Q: A proline sits within a helix at this site, on a carboxymuconolactone decarboxylase-like domain-containing protein from an unclassified Sphingomonas. The target sequence is: MYRYLDRGVGRLDEPERFLLTAMRTWVGAARAGRCCCHALHAGFARRGIAEALPDFNMLMATLDQESLGQVRFGSAGSARTTDDEARLLALFATAQEGPIGRLKRVAAGLVAEDAVARLAQAADFVATAMTDTKVQRP

The starting 66-residue minibinder is: MRAFEWWLEFVRENPEDPLVREARREFKESGLPDSIEEFAIFMSGFYASRLGLRYPGSSSLAEAAQ

Predicted starting complex, target first:
């Protein structure tokens, strides 16, 4: 997965930038004790995928509770991704391409064994929602 | 089962749950569309903000430089 080794945020496509921003926004809301769905709702609703927010929250909560190590996120507006952000973008890319077995193997590098299926399934639902919607550009 | 479907079922089946009642008060003030589907979405985020970040070790994502 050499796509994410160049960690410049400007190299990401629009869906990848959306997901990166969503993850960073989630972390900021969680730190502040604010509702994560309220913080993210406008962006998800604009894409017609507001119903994917519970699955995105499941993904982020699973990372928060079950990660094998510390997962570092950049501040909003940071020009570069962290290694952990890059691995999560790769997780979503794997979810879009399948198969579920490969997705579970990527998830096994991120979270404890008993959380692998939960993380993989949440990522799969989010990726499916992103793929099934009409892209906002013509 | 998608988390959305789980939360939708949960809020339908448990209207008197203390967390659901608390979330409903905040949801009414949120300005979000007033539907059971939107409440289930809000509830999932409300749960994440209230419960998932209070466990020992759970601060790894939300940990700020102190």
């Amino acid at each position: 997965m050499y796509r994410y080794l160049d960690r410049g945020v400007g190299r990401l496509d629009e869906p990848e930038r959306f997901l990166l921003t969503a993850m960073r926004t989630w972390v900021g809301a969680a730190r502040a004790g604010r509702c994560c769905c309220h913080a993210l709702h406008a962006g998800f609703a604009r894409r017609g995928i507001a119903e994917a927010l519970p699955d995105f929250n499941m993904l982020m909560a699973t990372l928060d509770q079950e990660s094998l190590g510390q997962v570092r996120f950049g501040s909003a507006g940071s020009a570069r991704t962290t290694d952990d952000e890059a691995r999560l973008l790769a997780l979503f890319a794997t979810a879009q391409e399948g198969p579920i077995g490969r997705l579970k193997r990527v998830a096994a590098g991120l979270v404890a064994e008993d959380a692998v299926a939960r993380l993989a399934q949440a990522a799969d639902f989010v990726a499916t929602a992103m793929t099934d919607t009409k892209v906002q550009r013509p | 089962m998608r988390a959305f479907e789980w939360w939708l079922e949960f809020v339908r089946e448990n209207p008197e749950d203390p967390l659901v009642r608390e979330a409903r008060r905040e949801f009414k003030e949120s300005g979000l569309p007033d539907s059971i589907e939107e409440f289930a979405i809000f509830m999932s985020g409300f749960y994440a903000s209230r419960l998932g970040l209070r466990y020992p070790g759970s601060s790894s994502l939300a940990e700020a430089a102190q």

How do they meet?

A: Every structure and binding outcome here is computed from modeled complexes, not measured. The binder's A3, F4, I41 and S44 surround that proline, the target's P54. Further along, binder L61 rests against target L63, D64, V71 and F73. This design is the first reference, the running best against which each mutation is judged.

Q: What does E38Q/A62D do to the binder?

A: It is predicted to be harmful. E38 hydrogen-bonds to target H41 in the reference, while A62 has no stable partner. The variant cannot be placed reliably, so the responsible mutation is unclear.

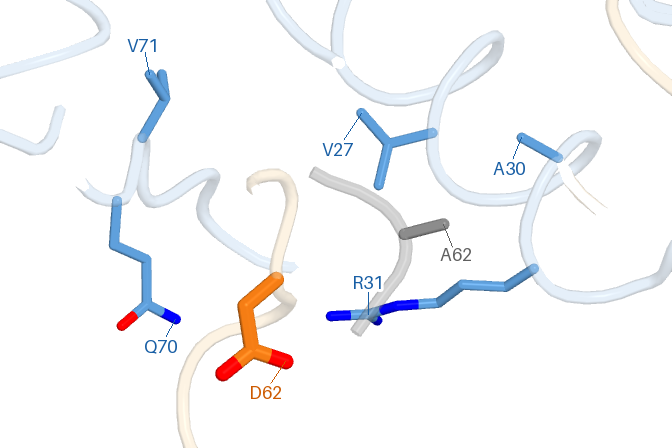
A62D, overlaid on the reference pose near target R31, Q70 and V71, with the old side chain gray, the new one orange and target residues blue. The close-ups each come from a single predicted structure, whose polar contacts are dashed; only those that persist from model to model count as bonds in the text.

Q: And F4Y/S44L?

A: This pair is predicted to be very harmful, leaving no dependable pose. F4 normally lies against target E51 and P54, and S44 hydrogen-bonds to target N57. Leucine cannot make that side-chain bond, which may contribute.

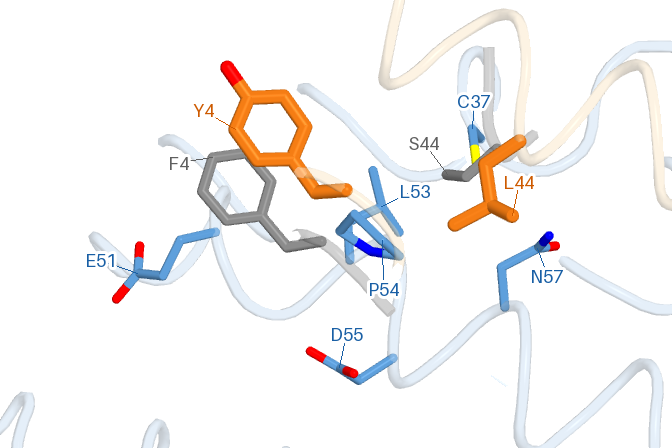
F4Y/S44L beside target E51, P54 and N57.

Q: What about S58R/S60K, in a binder loop?

A: That is predicted to be helpful, and becomes the reference. Both serines only graze the target. R58 forms a salt bridge with target E66 and bonds to the Q65 backbone. K60 leans on target D64 and S67, its backbone pairing with D64 and V71. Positive charge plausibly suits this acidic patch, though the two mutations share the credit.

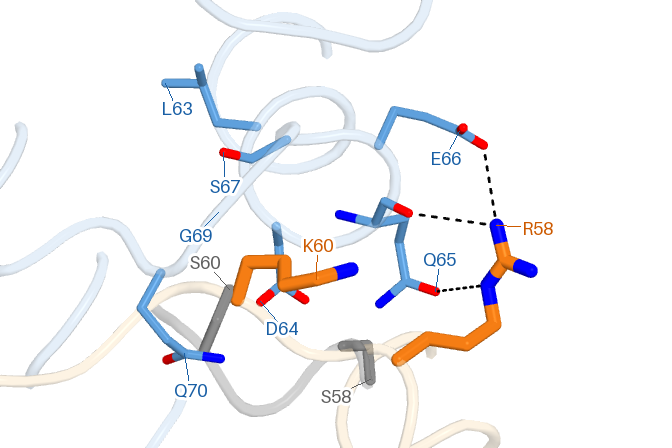
S58R/S60K with target D64, Q65, E66 and S67.

Q: How does F4Q/A64R fare?

A: The prediction is very harmful. Q4 keeps target P54 but loses E51, and R64 comes near the like charge of target R31. The backbone bonds from binder positions 62 and 64 to the target's strand also disappear, so both ends of the interface suffer.

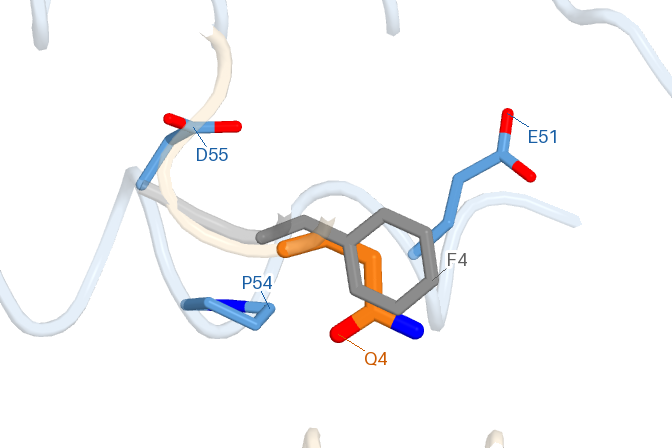
F4Q near target E51, P54 and D55.

Q: Suppose the trial is K60S/L61F?

A: It is predicted to be harmful. S60 retains the backbone bonds but leaves target S67. F61 keeps leucine's neighbors, now including target W26 and V27, and adds M60, yet loses a backbone bond to D64. The ring may fit less well, or the lysine may be missed.

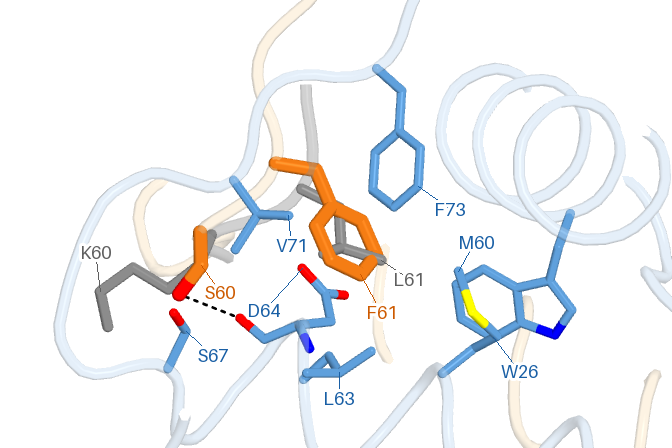
K60S/L61F among target W26, M60, D64 and F73.

Q: And I41T/K60E?

A: These are predicted to be very harmful, and no trustworthy pose emerges. Threonine is smaller and more polar than I41, which covers target A50, E51, L53 and P54. Glutamate would bring negative charge toward target D64. Either could be responsible.

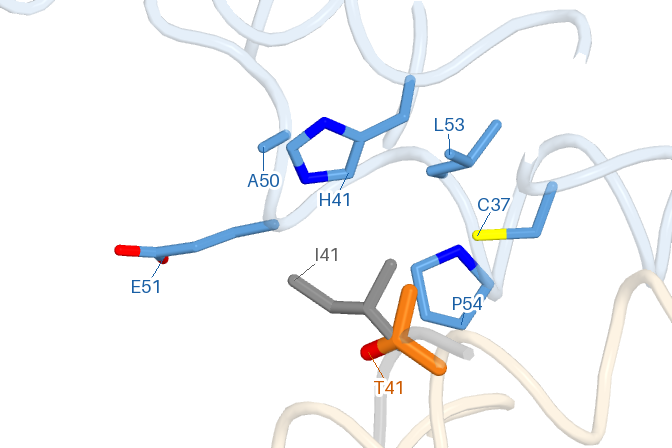
I41T beside target A50, E51, L53 and P54.

Q: What does F4Y do alone?

A: Even alone, it is predicted to be harmful. Tyrosine touches target E51 and P54 just as phenylalanine does, so the contacts leave the cost of its hydroxyl unexplained.

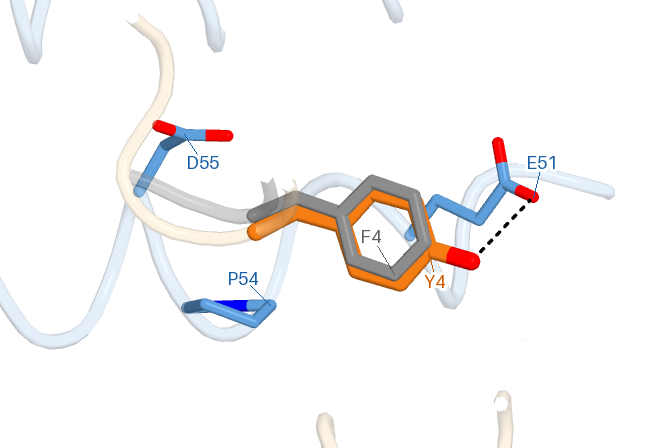
F4Y with target E51, P54 and D55.

Q: How about F4M/L61A?

A: That is predicted to be very harmful. M4 keeps the same partners, but A61 loses leucine's whole hydrophobic cluster. The pose shifts, and binder residues 58 to 60 shed hydrogen bonds to target D64 and Q65. This suggests that L61 anchors the segment, though it is not changed alone.

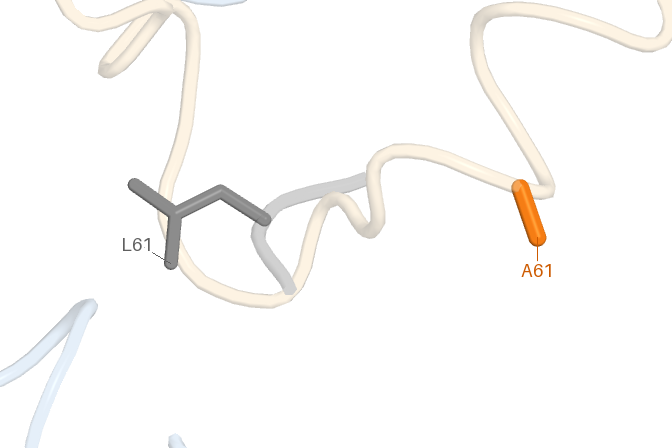
L61A, with the reference binder overlaid on the variant's pose.

Q: What happens with F4H/S44I?

A: The pair is predicted to be very harmful, with no reliable placement. Histidine makes the ring beside target P54 more polar, while isoleucine adds bulk and removes the hydroxyl that could bond to target N57. Their effects cannot be separated.

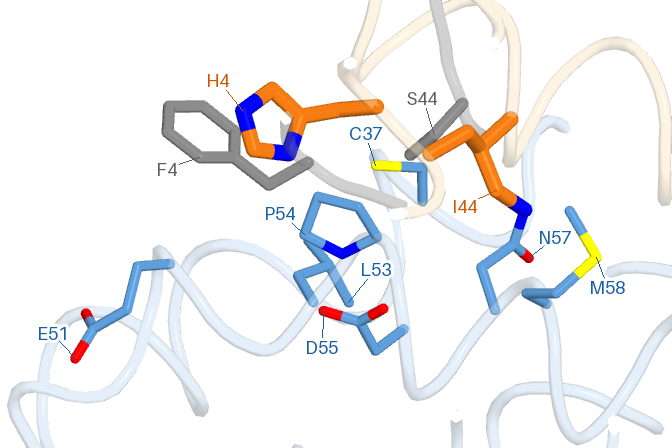
F4H/S44I around target P54, D55 and N57.

Q: And F4R?

A: Arginine here is predicted to be very harmful. It still touches target E51 and P54 and gains a salt bridge to E51, but binder I41 loses contact with target A50 and E51. The new charge pair apparently does not make up for disturbed packing nearby.

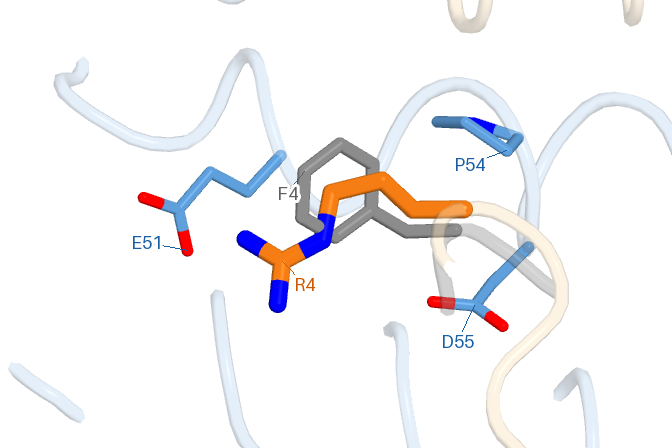
F4R near target E51, P54 and D55.

Q: What about A62R, on the binder's strand?

A: It is predicted to be helpful and joins the reference. Arginine preserves alanine's backbone bonds to target V71 and F73, while its long side chain lies along Q70 and hydrogen-bonds to it. That added contact seems to outweigh the loss of binder R58's bond to target Q65.

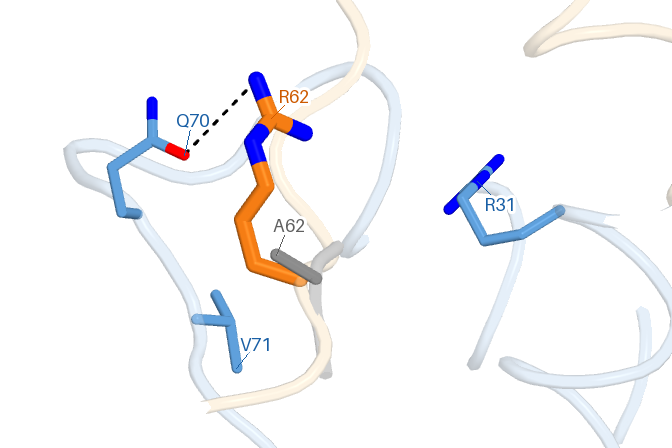
A62R with target R31, Q70 and V71.

Q: How does F4Y/E38R turn out?

A: It is predicted to be very harmful. Y4 keeps its contacts, but R38 loses glutamate's bond to target H41, and binder S49 lets go of the target backbone at R34 and C36. The harm exceeds that of F4Y alone on the earlier reference, suggesting that E38R adds to it.

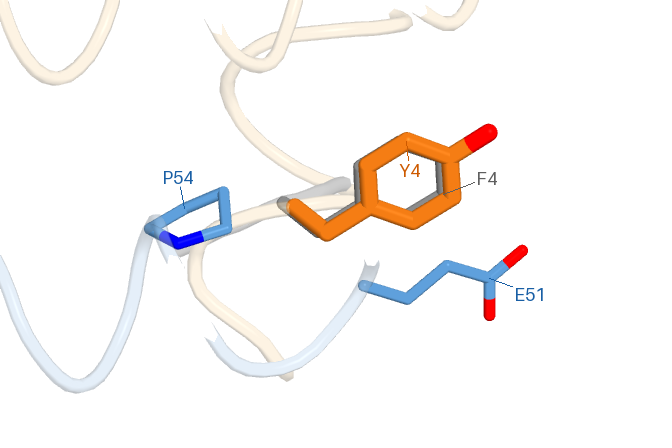
F4Y beside target E51 and P54.

Q: And W7S/E38H?

A: This too is predicted to be very harmful. H38 only brushes target H41, and binder F4 and I41 lose some packing. W7 has only a faint contact with target P54, which serine loses, but its large ring may also support the binder's fold.

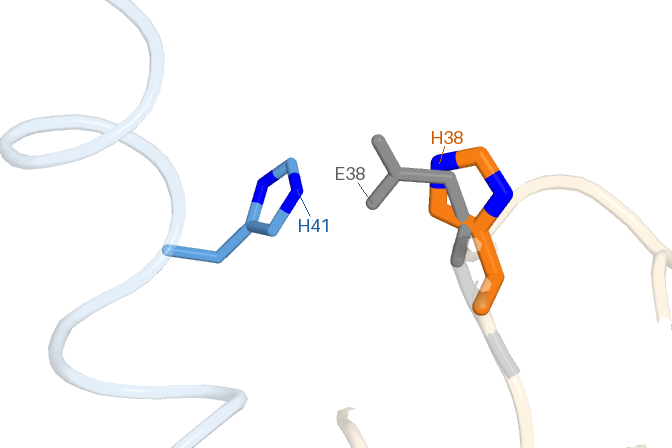
E38H and target H41.

Q: What does L53Q/K60L do?

A: The predicted effect is very harmful. Binder position 53 scarcely reaches target G33 either way. L60 keeps the backbone bonds but loses target Q70 and the positive charge near D64, and binder S49 loses its bond to target R34. These modest contact changes do not fully explain the drop.

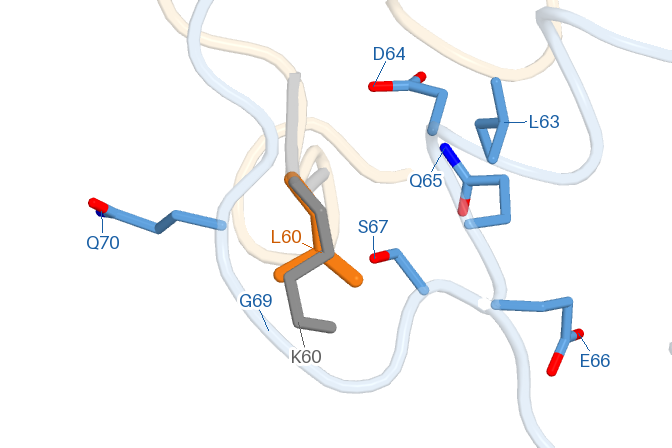
K60L near target D64, S67 and Q70.

Q: And R58I alone?

A: It is predicted to be very harmful, although R58 now only skims target D64, Q65 and E66. Isoleucine just grazes D64, and binder S49 loses its bond to target C36. Arginine may provide attraction to the acidic patch even without steady contact.

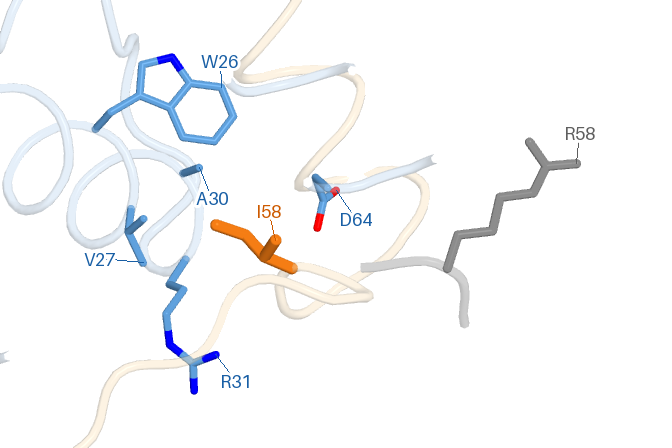
R58I, with the reference binder overlaid on the variant's pose near target R31 and D64.

Q: What about R2S/S49R?

A: The pair is predicted to be helpful and is carried forward. S2 gives up a salt bridge to target D55 but stays against F125, and binder M1 gains a backbone bond to target Q121. R49 trades serine's bonds to the target backbone for packing against G33 and R34, while binder F42 leaves target C35. Which mutation drives the gain is unresolved.

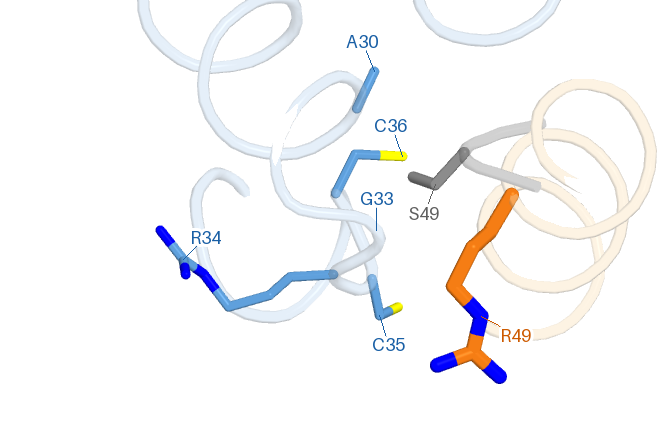
S49R beside target G33, R34 and C36.

Q: How does S59P/E63A fare?

A: It is predicted to be harmful. Proline touches target R31 but loses serine's hydrogen bond to D64. Position 63 has only glancing contacts before and after, so the lost bond or a stiffer loop is a plausible cause.

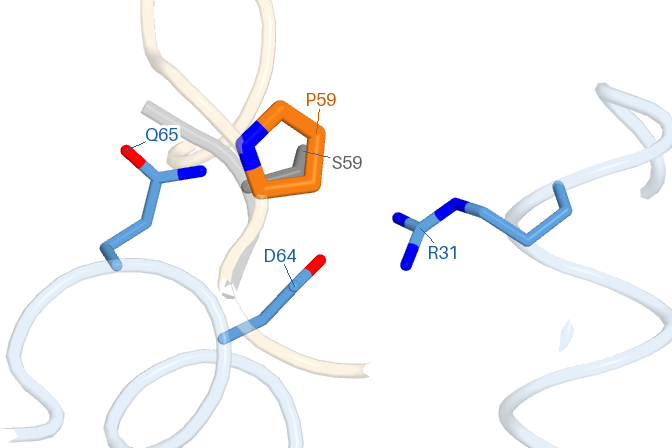
S59P among target R31, D64 and Q65.

Q: And G45L/R62I?

A: That is predicted to be very harmful. L45 reaches target C36, C37 and N57, which glycine hardly touches, but binder S44 loses its N57 bond and R49 loses its packing, perhaps through crowding. I62 touches target R31 without arginine's like-charge repulsion, yet gives up Q70 and the backbone bonds to V71 and F73.

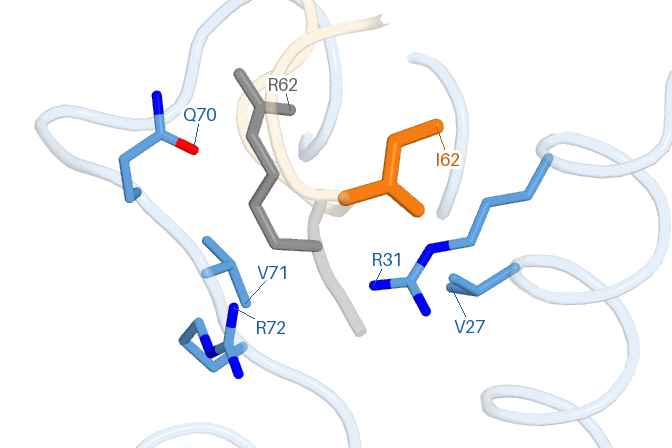
R62I near target R31, Q70 and V71.

Q: Which design is best overall?

A: The one carrying R2S/S49R/S58R/S60K/A62R, which has a confidently modeled interface and is predicted to bind far better than the start.

Its sequence is: MSAFEWWLEFVRENPEDPLVREARREFKESGLPDSIEEFAIFMSGFYARRLGLRYPGRSKLREAAQ

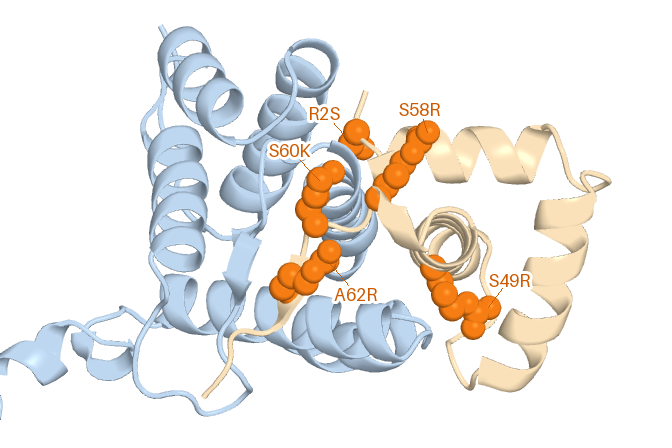
The final complex, with the target pale blue, the binder pale orange and side chains that differ from the start as orange spheres.

Q: What does this target want from a binder?

A: The predictions favor two anchors. Around target P54, they favor phenylalanine at binder position 4, isoleucine at 41 and small residues at 44 and 45, with S44 bonding to target N57 and E38 to target H41. At the target's strand, they favor L61 in the hydrophobic cluster and backbone pairing from positions 60, 62 and 64.

Beside the acidic patch at target D64 and E66, they favor R58, S59 and K60, with R62 reaching target Q70. S2 and R49 are supported only as a pair.

They disfavor tyrosine or arginine at position 4 and isoleucine at 58. On the weaker evidence of paired mutations, they also disfavor replacing E38, enlarging 44 or 45, shrinking 41 or 61, and removing the positive charge at 60.